# Designing a nanobody against a RelE/ParE family toxin

The target is a type II toxin-antitoxin system RelE/ParE family toxin from unclassified Elusimicrobiota.

Target sequence, possibly a single domain of the protein: MWAIEYVHEAVKQLKSLPASDRRKVITKLEKTAETENPTLFPHVNFLAGKLKGFYRLRVSNIRVIFQMEHGSRTITVFTVLHRKNAYRKK

Starting nanobody, numbered sequentially along the chain: QVQLVESGGGLVQPGRSLRLSCAASGYTFEFYGMAWYRQAPGKQRELVASISVDGSTTYADSVKGRFTISRDNGKNTVYLQMNSLKPEDTAVYYCNVKYTNYWGQGTQVTVSS

A model of the two together, with the target as the first chain:
Amino acid sequence: MWAIEYVHEAVKQLKSLPASDRRKVITKLEKTAETENPTLFPHVNFLAGKLKGFYRLRVSNIRVIFQMEHGSRTITVFTVLHRKNAYRKK
Amino acid sequence: QVQLVESGGGLVQPGRSLRLSCAASGYTFEFYGMAWYRQAPGKQRELVASISVDGSTTYADSVKGRFTISRDNGKNTVYLQMNSLKPEDTAVYYCNVKYTNYWGQGTQVTVSS
Repeated sequence: MWAIEYVHEAVKQLKSLPASDRRKVITKLEKTAETENPTLFPHVNFLAGKLKGFYRLRVSNIRVIFQMEHGSRTITVFTVLHRKNAYRKK
Repeated sequence: QVQLVESGGGLVQPGRSLRLSCAASGYTFEFYGMAWYRQAPGKQRELVASISVDGSTTYADSVKGRFTISRDNGKNTVYLQMNSLKPEDTAVYYCNVKYTNYWGQGTQVTVSS
């Protein structure tokens, strides 16, 4: 089982979601943390390029960006954004 | 700094009730599930009840139908209502933030005639 932590920005982003979406994200993160290897959990993908070393979990239309610290077995959540908002560039 | 402070333990007769409280601070309470564990002398710590962020609950078989976990996000507090207490419920009870290593100090519950 993995521990779960949220950086300050992720806390702000989670608070800005509708309550139902926030519960879905947190519930899915909990299920991911219960697996022996979160990198094999459904809808988890390893990221490349500028985000090398990060993983993405998809929850409906929400993207969750996180890292894994194997020594402490900790999932650290960095970003929680709607798919459309994560794609928009302005 | 995360703080979890349990209260409400005590000495009671079999068949009576107690209500435990765990006041939490230092983190975003509503982002985490909460759990109660207990540890009797000479035994390993065991899960008693848990409550997830969506409100779903789990219970150890030995306490089902007698114990109820609940939470109040407005007060950052989780509760354990313990009814029909038995001598085998005697233990130190700890609250825990699920998927973390944050634990309370524990509160003693003693059920004895």

All structures and binding effects described here come from computer prediction, not from measurements at the bench.

## Trial 1: Y32N

Y32N ranks far worse than the starting design, our first incumbent. The binder's Tyr32, in CDR1, lies against Tyr6 on a target strand and hydrogen-bonds to the backbone of Ile4. With asparagine there, no reliable binding pose emerges. The small amide probably cannot supply the reach and flat surface of tyrosine.

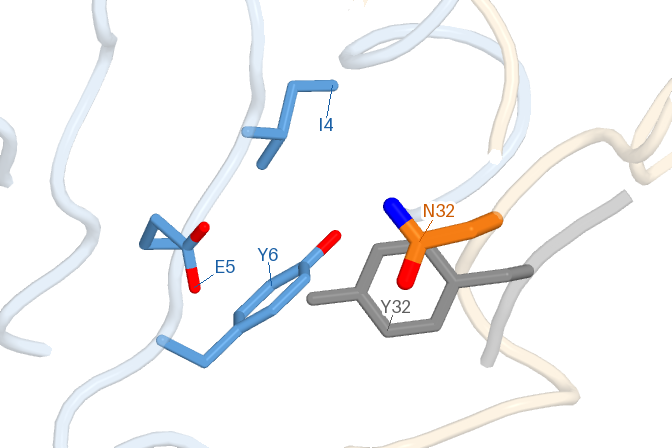
Y32N beside target Ile4, Glu5 and Tyr6, with the old side chain in gray, the new one in orange and target residues in blue. Only one of the repeated predictions is pictured each time, with dashes for its possible hydrogen bonds; the description keeps to bonds found in a majority of the models.

## Trial 2: Y32A+G33M+T100W

Y32A+G33M+T100W scores far below the incumbent, and the nanobody's placement becomes uncertain. Alanine removes the Tyr32 ring, while bulky side chains arrive at Gly33 in CDR1 and Thr100 in CDR3, which only grazed target Glu30 and Ile4, respectively. Either lost contact or crowding could be responsible.

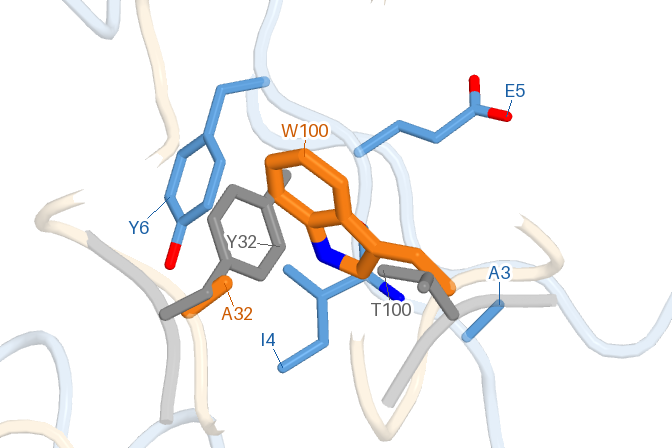
T100W and Y32A near target Ala3, Ile4, Glu5 and Tyr6.

## Trial 3: G33D+V53A+Y99H

G33D+V53A+Y99H brings a large predicted loss, with no dependable pose. The incumbent's Tyr99, in CDR3, contacts target Met1, Ile4, Glu30 and Glu34, hydrogen-bonding to Glu34 and, backbone to backbone, to Ile4. Histidine shrinks that ring, alanine trims the CDR2 valine resting on target Ile26, and aspartate puts negative charge near target Glu30. The trial cannot separate these effects.

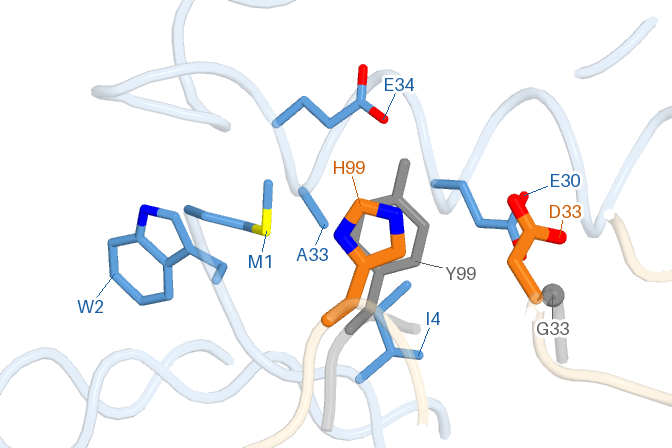
Y99H and G33D with target Met1, Ile4, Glu30 and Glu34.

## Trial 4: Y32K+V53R+Y99H

Y32K+V53R+Y99H ranks far lower, and the complex is again poorly defined. Long, positively charged side chains replace residues that sat against target Tyr6 and Ile26. These largely nonpolar surfaces seem poor partners for charge, though position 99 changes too.

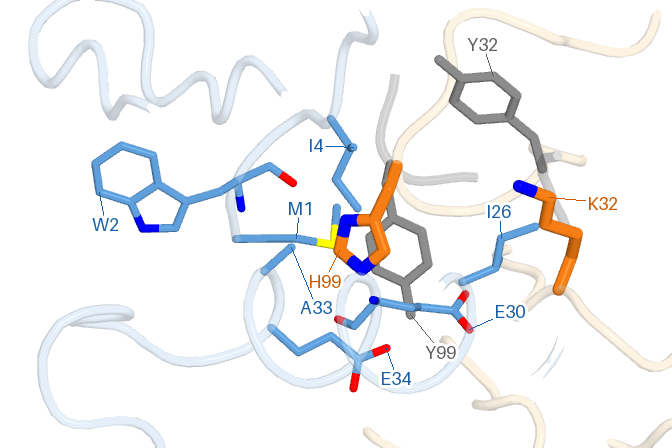
Y99H and Y32K with target Ile4, Ile26, Glu30 and Glu34.

## Trial 5: Y99W

Y99W is predicted to bind far worse, with no convincing pose. As a lone swap, it shows that an aromatic ring is not enough here. The wider indole may not fit among target Met1, Ile4, Glu30 and Glu34, or may misplace its hydrogen-bond donor relative to Glu34.

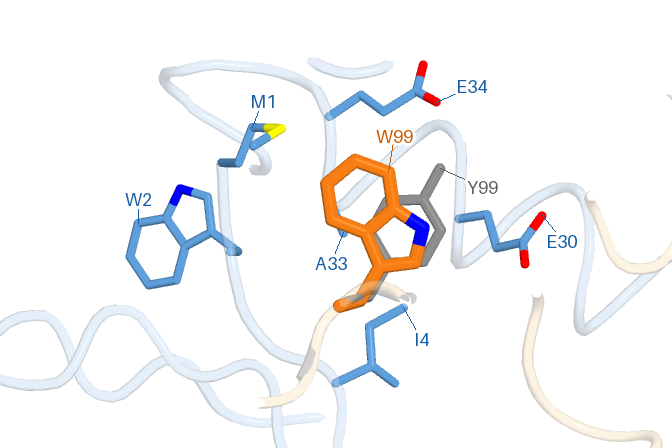
Y99W among target Met1, Ile4, Glu30 and Glu34.

## Trial 6: F31I+D54E+Y99H

F31I+D54E+Y99H ranks about level with the incumbent, which stays. In CDR1, Phe31 reached target Tyr6, Val11, Leu14, Lys15, Arg22 and Ile26, whereas isoleucine keeps only Tyr6 and Ile26. In CDR2, Asp54 merely skimmed target Arg23 and Thr27, but the longer glutamate leans on the first and hydrogen-bonds to the second. The binder's Thr28 also settles against Val11, so gains may offset losses.

His99 preserves the tyrosine's contacts, hydrogen bonds included. Histidine is therefore workable in this setting, which shifts suspicion toward its companions in trials 3 and 4.

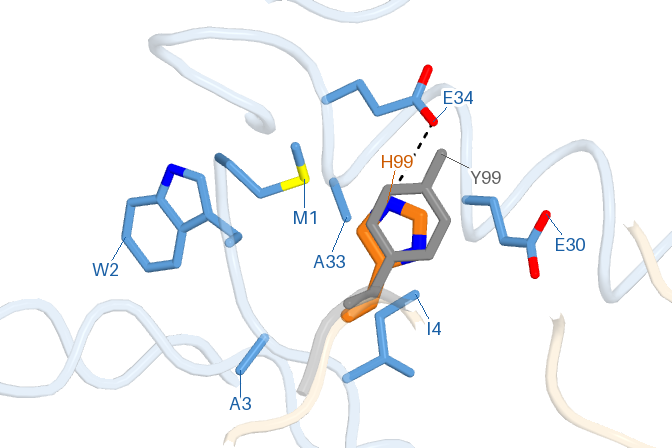
Y99H with target Met1, Ile4, Glu30 and Glu34.

## Trial 7: E30T+Y32R+Y99W

E30T+Y32R+Y99W scores far below the incumbent and yields no trustworthy pose. It removes the Tyr32 ring and repeats Y99W, which was damaging alone. We learn little about the binder's own Glu30, a CDR1 residue that only brushed target Ile26.

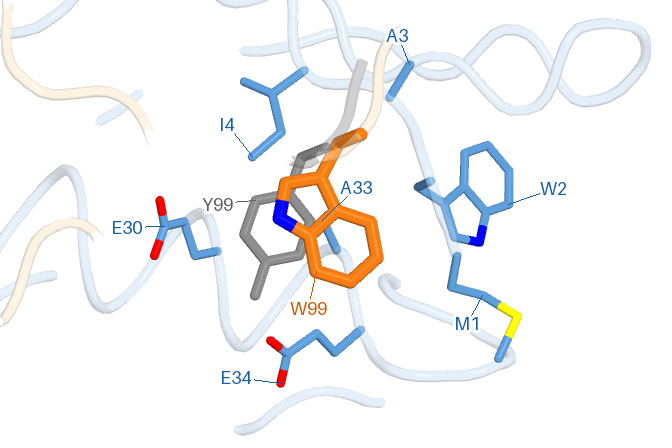
Y99W shown with target Met1, Ala3, Ile4 and Glu34.

## Trial 8: F31T+Y32Q+Y99H

The outcome for F31T+Y32Q+Y99H is a large predicted loss, with the binding mode unresolved. Both CDR1 rings give way to polar side chains, which should cover target Tyr6, Val11, Leu14 and Ile26 poorly. Since His99 was accommodated in trial 6, the CDR1 swaps are the likelier cause.

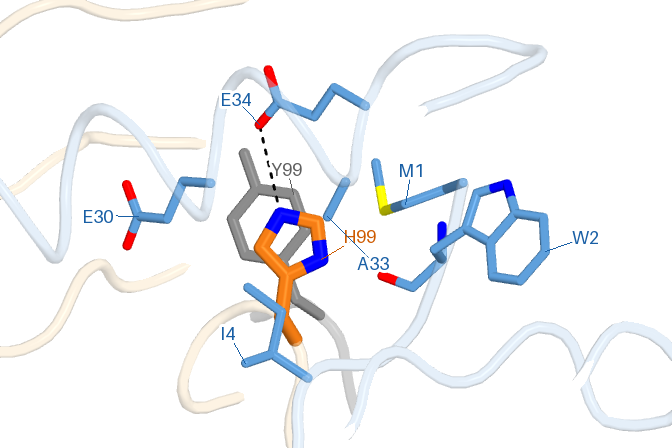
Y99H near target Ile4, Glu30, Ala33 and Glu34.

## Trial 9: F31V

F31V ranks worse than the incumbent and gives no secure pose. Valine keeps the position hydrophobic, but it is short and branches next to the backbone. It probably cannot extend toward Val11, Leu14 and Arg22 on the target's helices as Phe31 does.

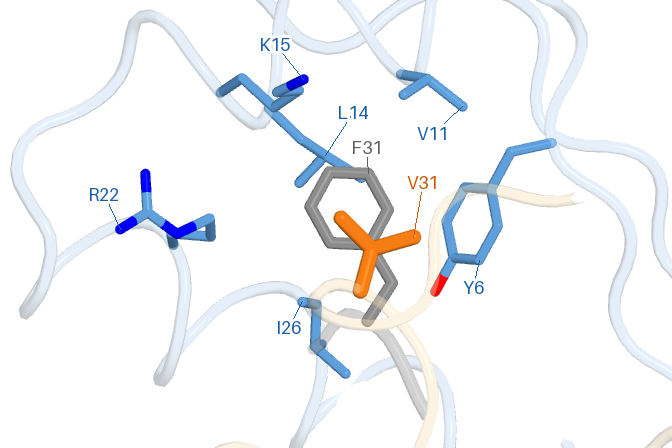
F31V facing target Tyr6, Val11, Leu14, Lys15, Arg22 and Ile26.

## Trial 10: T28I+Y32F+Y99M

T28I+Y32F+Y99M ranks far lower, and the nanobody cannot be placed with confidence. Both tyrosine hydroxyls go, removing the likely donors to the target's Ile4 backbone and Glu34. Isoleucine also enlarges CDR1 position 28, at the fringe of target Val11 and Lys15. Lost hydrogen bonds are a plausible explanation, but no swap is isolated.

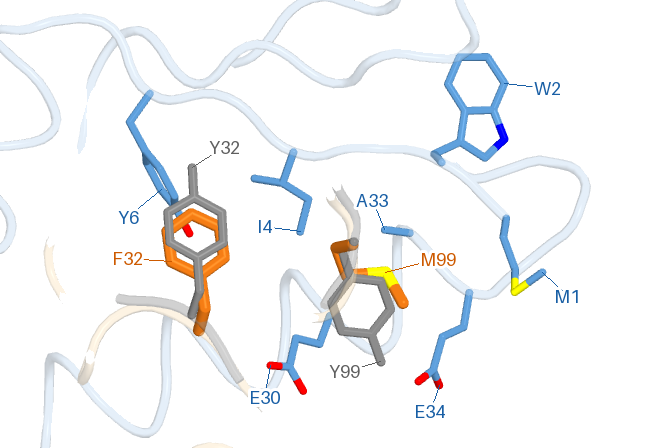
Y99M and Y32F with target Ile4, Tyr6, Glu30 and Glu34.

## Trial 11: F31L

F31L is predicted to bind better and becomes the incumbent. Leucine retains target Val11, Leu14, Arg22 and Ile26 while giving up Tyr6 and Lys15. Elsewhere, the binder's Thr28 closes on Val11 and its Asp54 on Arg23.

Leucine branches farther from the backbone than valine or isoleucine and is less bulky than phenylalanine. I infer that it reaches the hydrophobic patch while letting neighboring residues sit closer.

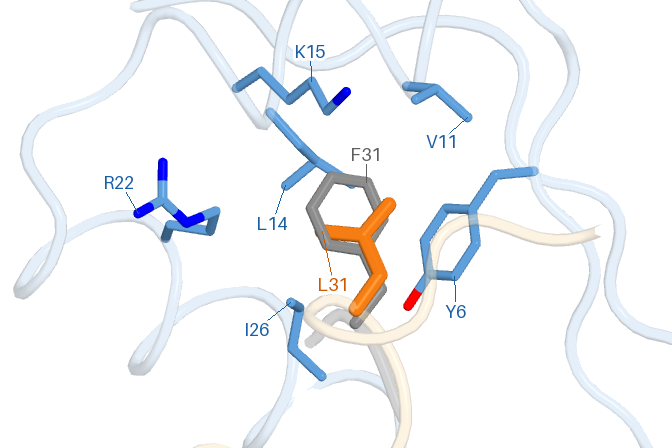
F31L with target Tyr6, Val11, Leu14, Lys15, Arg22 and Ile26.

## Trial 12: L31W+Y32I+Y99V

L31W+Y32I+Y99V scores far below the new incumbent, with no credible pose. Tryptophan may overfill the leucine's site near target Val11 and Leu14. Isoleucine and valine, meanwhile, cannot make the side-chain hydrogen bonds that the tyrosines offered to the target's Ile4 backbone and Glu34.

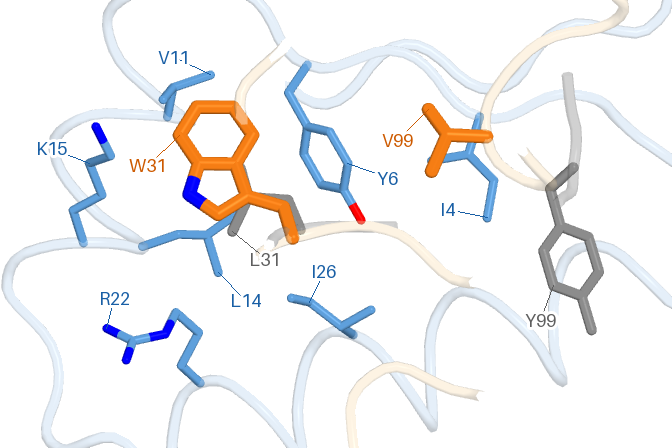
Y99V and L31W, with the variant laid onto the earlier design's pose, near target Ile4, Val11, Leu14 and Ile26.

## Trial 13: N101H

N101H gives a predicted gain and is carried forward with Leu31. Asn101, in CDR3, had no consistent contact with the target, and histidine only grazes target Ala3 and Ser72. The binder's Asp54 actually loosens from Arg23, so the contacts do not explain the improvement.

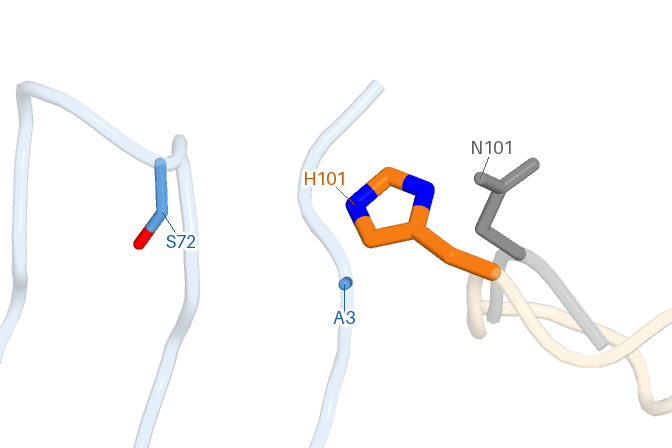
N101H beside target Ala3 and Ser72.

## Trial 14: Y32H

Y32H ranks far worse than the incumbent. Histidine still rests against target Tyr6, but the hydrogen bond to the Ile4 backbone disappears, as does the binder's Thr28 contact with Val11. Together with Y32N, this suggests that position 32 needs tyrosine's length as well as a ring or a polar group.

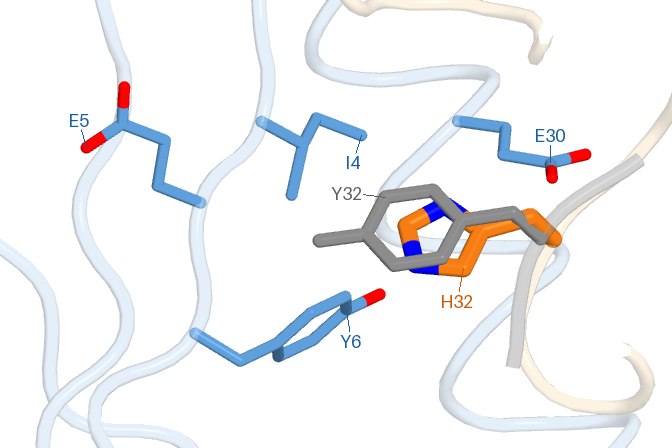
Y32H with target Ile4, Glu5, Tyr6 and Glu30.

## Trial 15: T28S

T28S leaves the ranking essentially unchanged and is not kept. Without threonine's methyl group, the residue retreats from firm contact with target Val11 to a light touch on Val11 and Lys15. That contact apparently contributes little by itself.

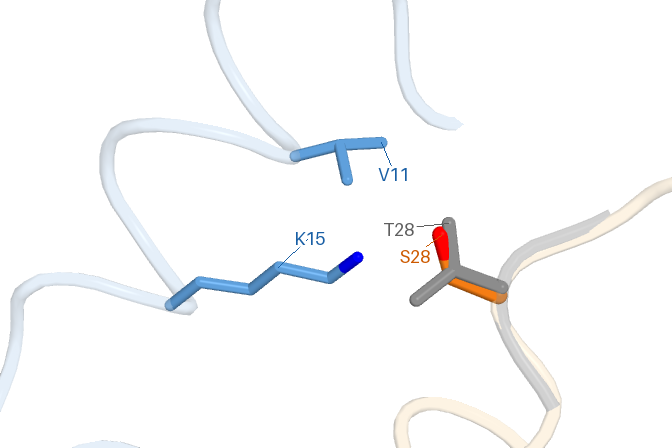
T28S near target Val11 and Lys15.

## Trial 16: G33S+G55D+K98R

G33S+G55D+K98R scores above the incumbent, and all three swaps are kept. Ser33 hydrogen-bonds to target Glu30, which glycine only skimmed. Arg98, in CDR3, just reaches target Glu34, an oppositely charged partner, where lysine had no lasting contact. Position 55 in CDR2 makes no consistent contact before or after, while the binder's Val53 and Asp54 both come against Arg23. The serine's bond is an appealing explanation, but the credit belongs to the combination.

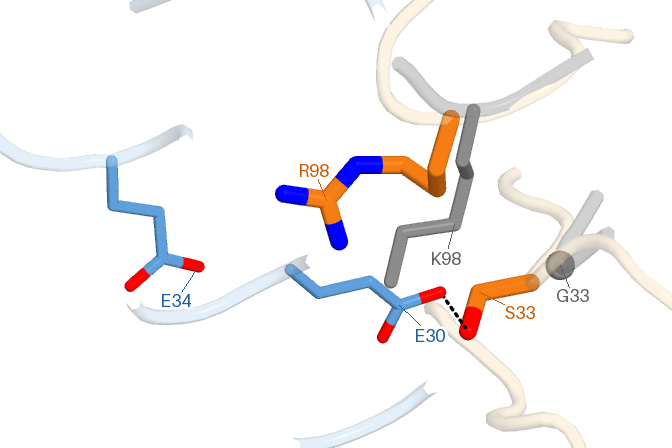
G33S and K98R with target Glu30 and Glu34.

## The resulting design

The best design carries F31L+G33S+G55D+K98R+N101H. It ranks far better than the start, and its interface is predicted with confidence.

Final sequence: QVQLVESGGGLVQPGRSLRLSCAASGYTFELYSMAWYRQAPGKQRELVASISVDDSTTYADSVKGRFTISRDNGKNTVYLQMNSLKPEDTAVYYCNVRYTHYWGQGTQVTVSS

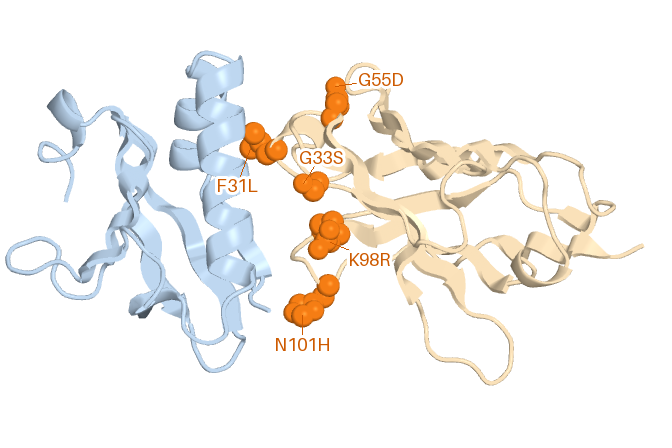
The whole final complex, with the target in pale blue, the binder in pale orange and side chains that differ from the start as orange spheres.

## What this target wants from a binder

The predictions favor an interface carried by binder positions 31, 32 and 99. At 31, leucine best suits the helical patch of target Val11, Leu14, Arg22 and Ile26. Phenylalanine is serviceable, and valine appears too short.

At 32, they favor tyrosine against target Tyr6, since every variant replacing it ranks far lower. Its hydrogen bond to Ile4 is not among the final model's contacts, so that bond may not be the whole reason. At 99, they favor a modestly sized ring that can hydrogen-bond to target Glu34 while the backbone pairs with Ile4. Tyrosine does this, as does histidine in one combination.

Around this core, the models support histidine at 101 and, as a set, Ser33, Asp55 and Arg98, with the serine's small hydroxyl meeting target Glu30. The binder's Val53 and Asp54 cover target Ile26 and Arg23, and position 28 accepts threonine or serine. The clearest things to avoid, by these predictions, are replacing Tyr32, shortening position 31 to valine and enlarging position 99 to tryptophan.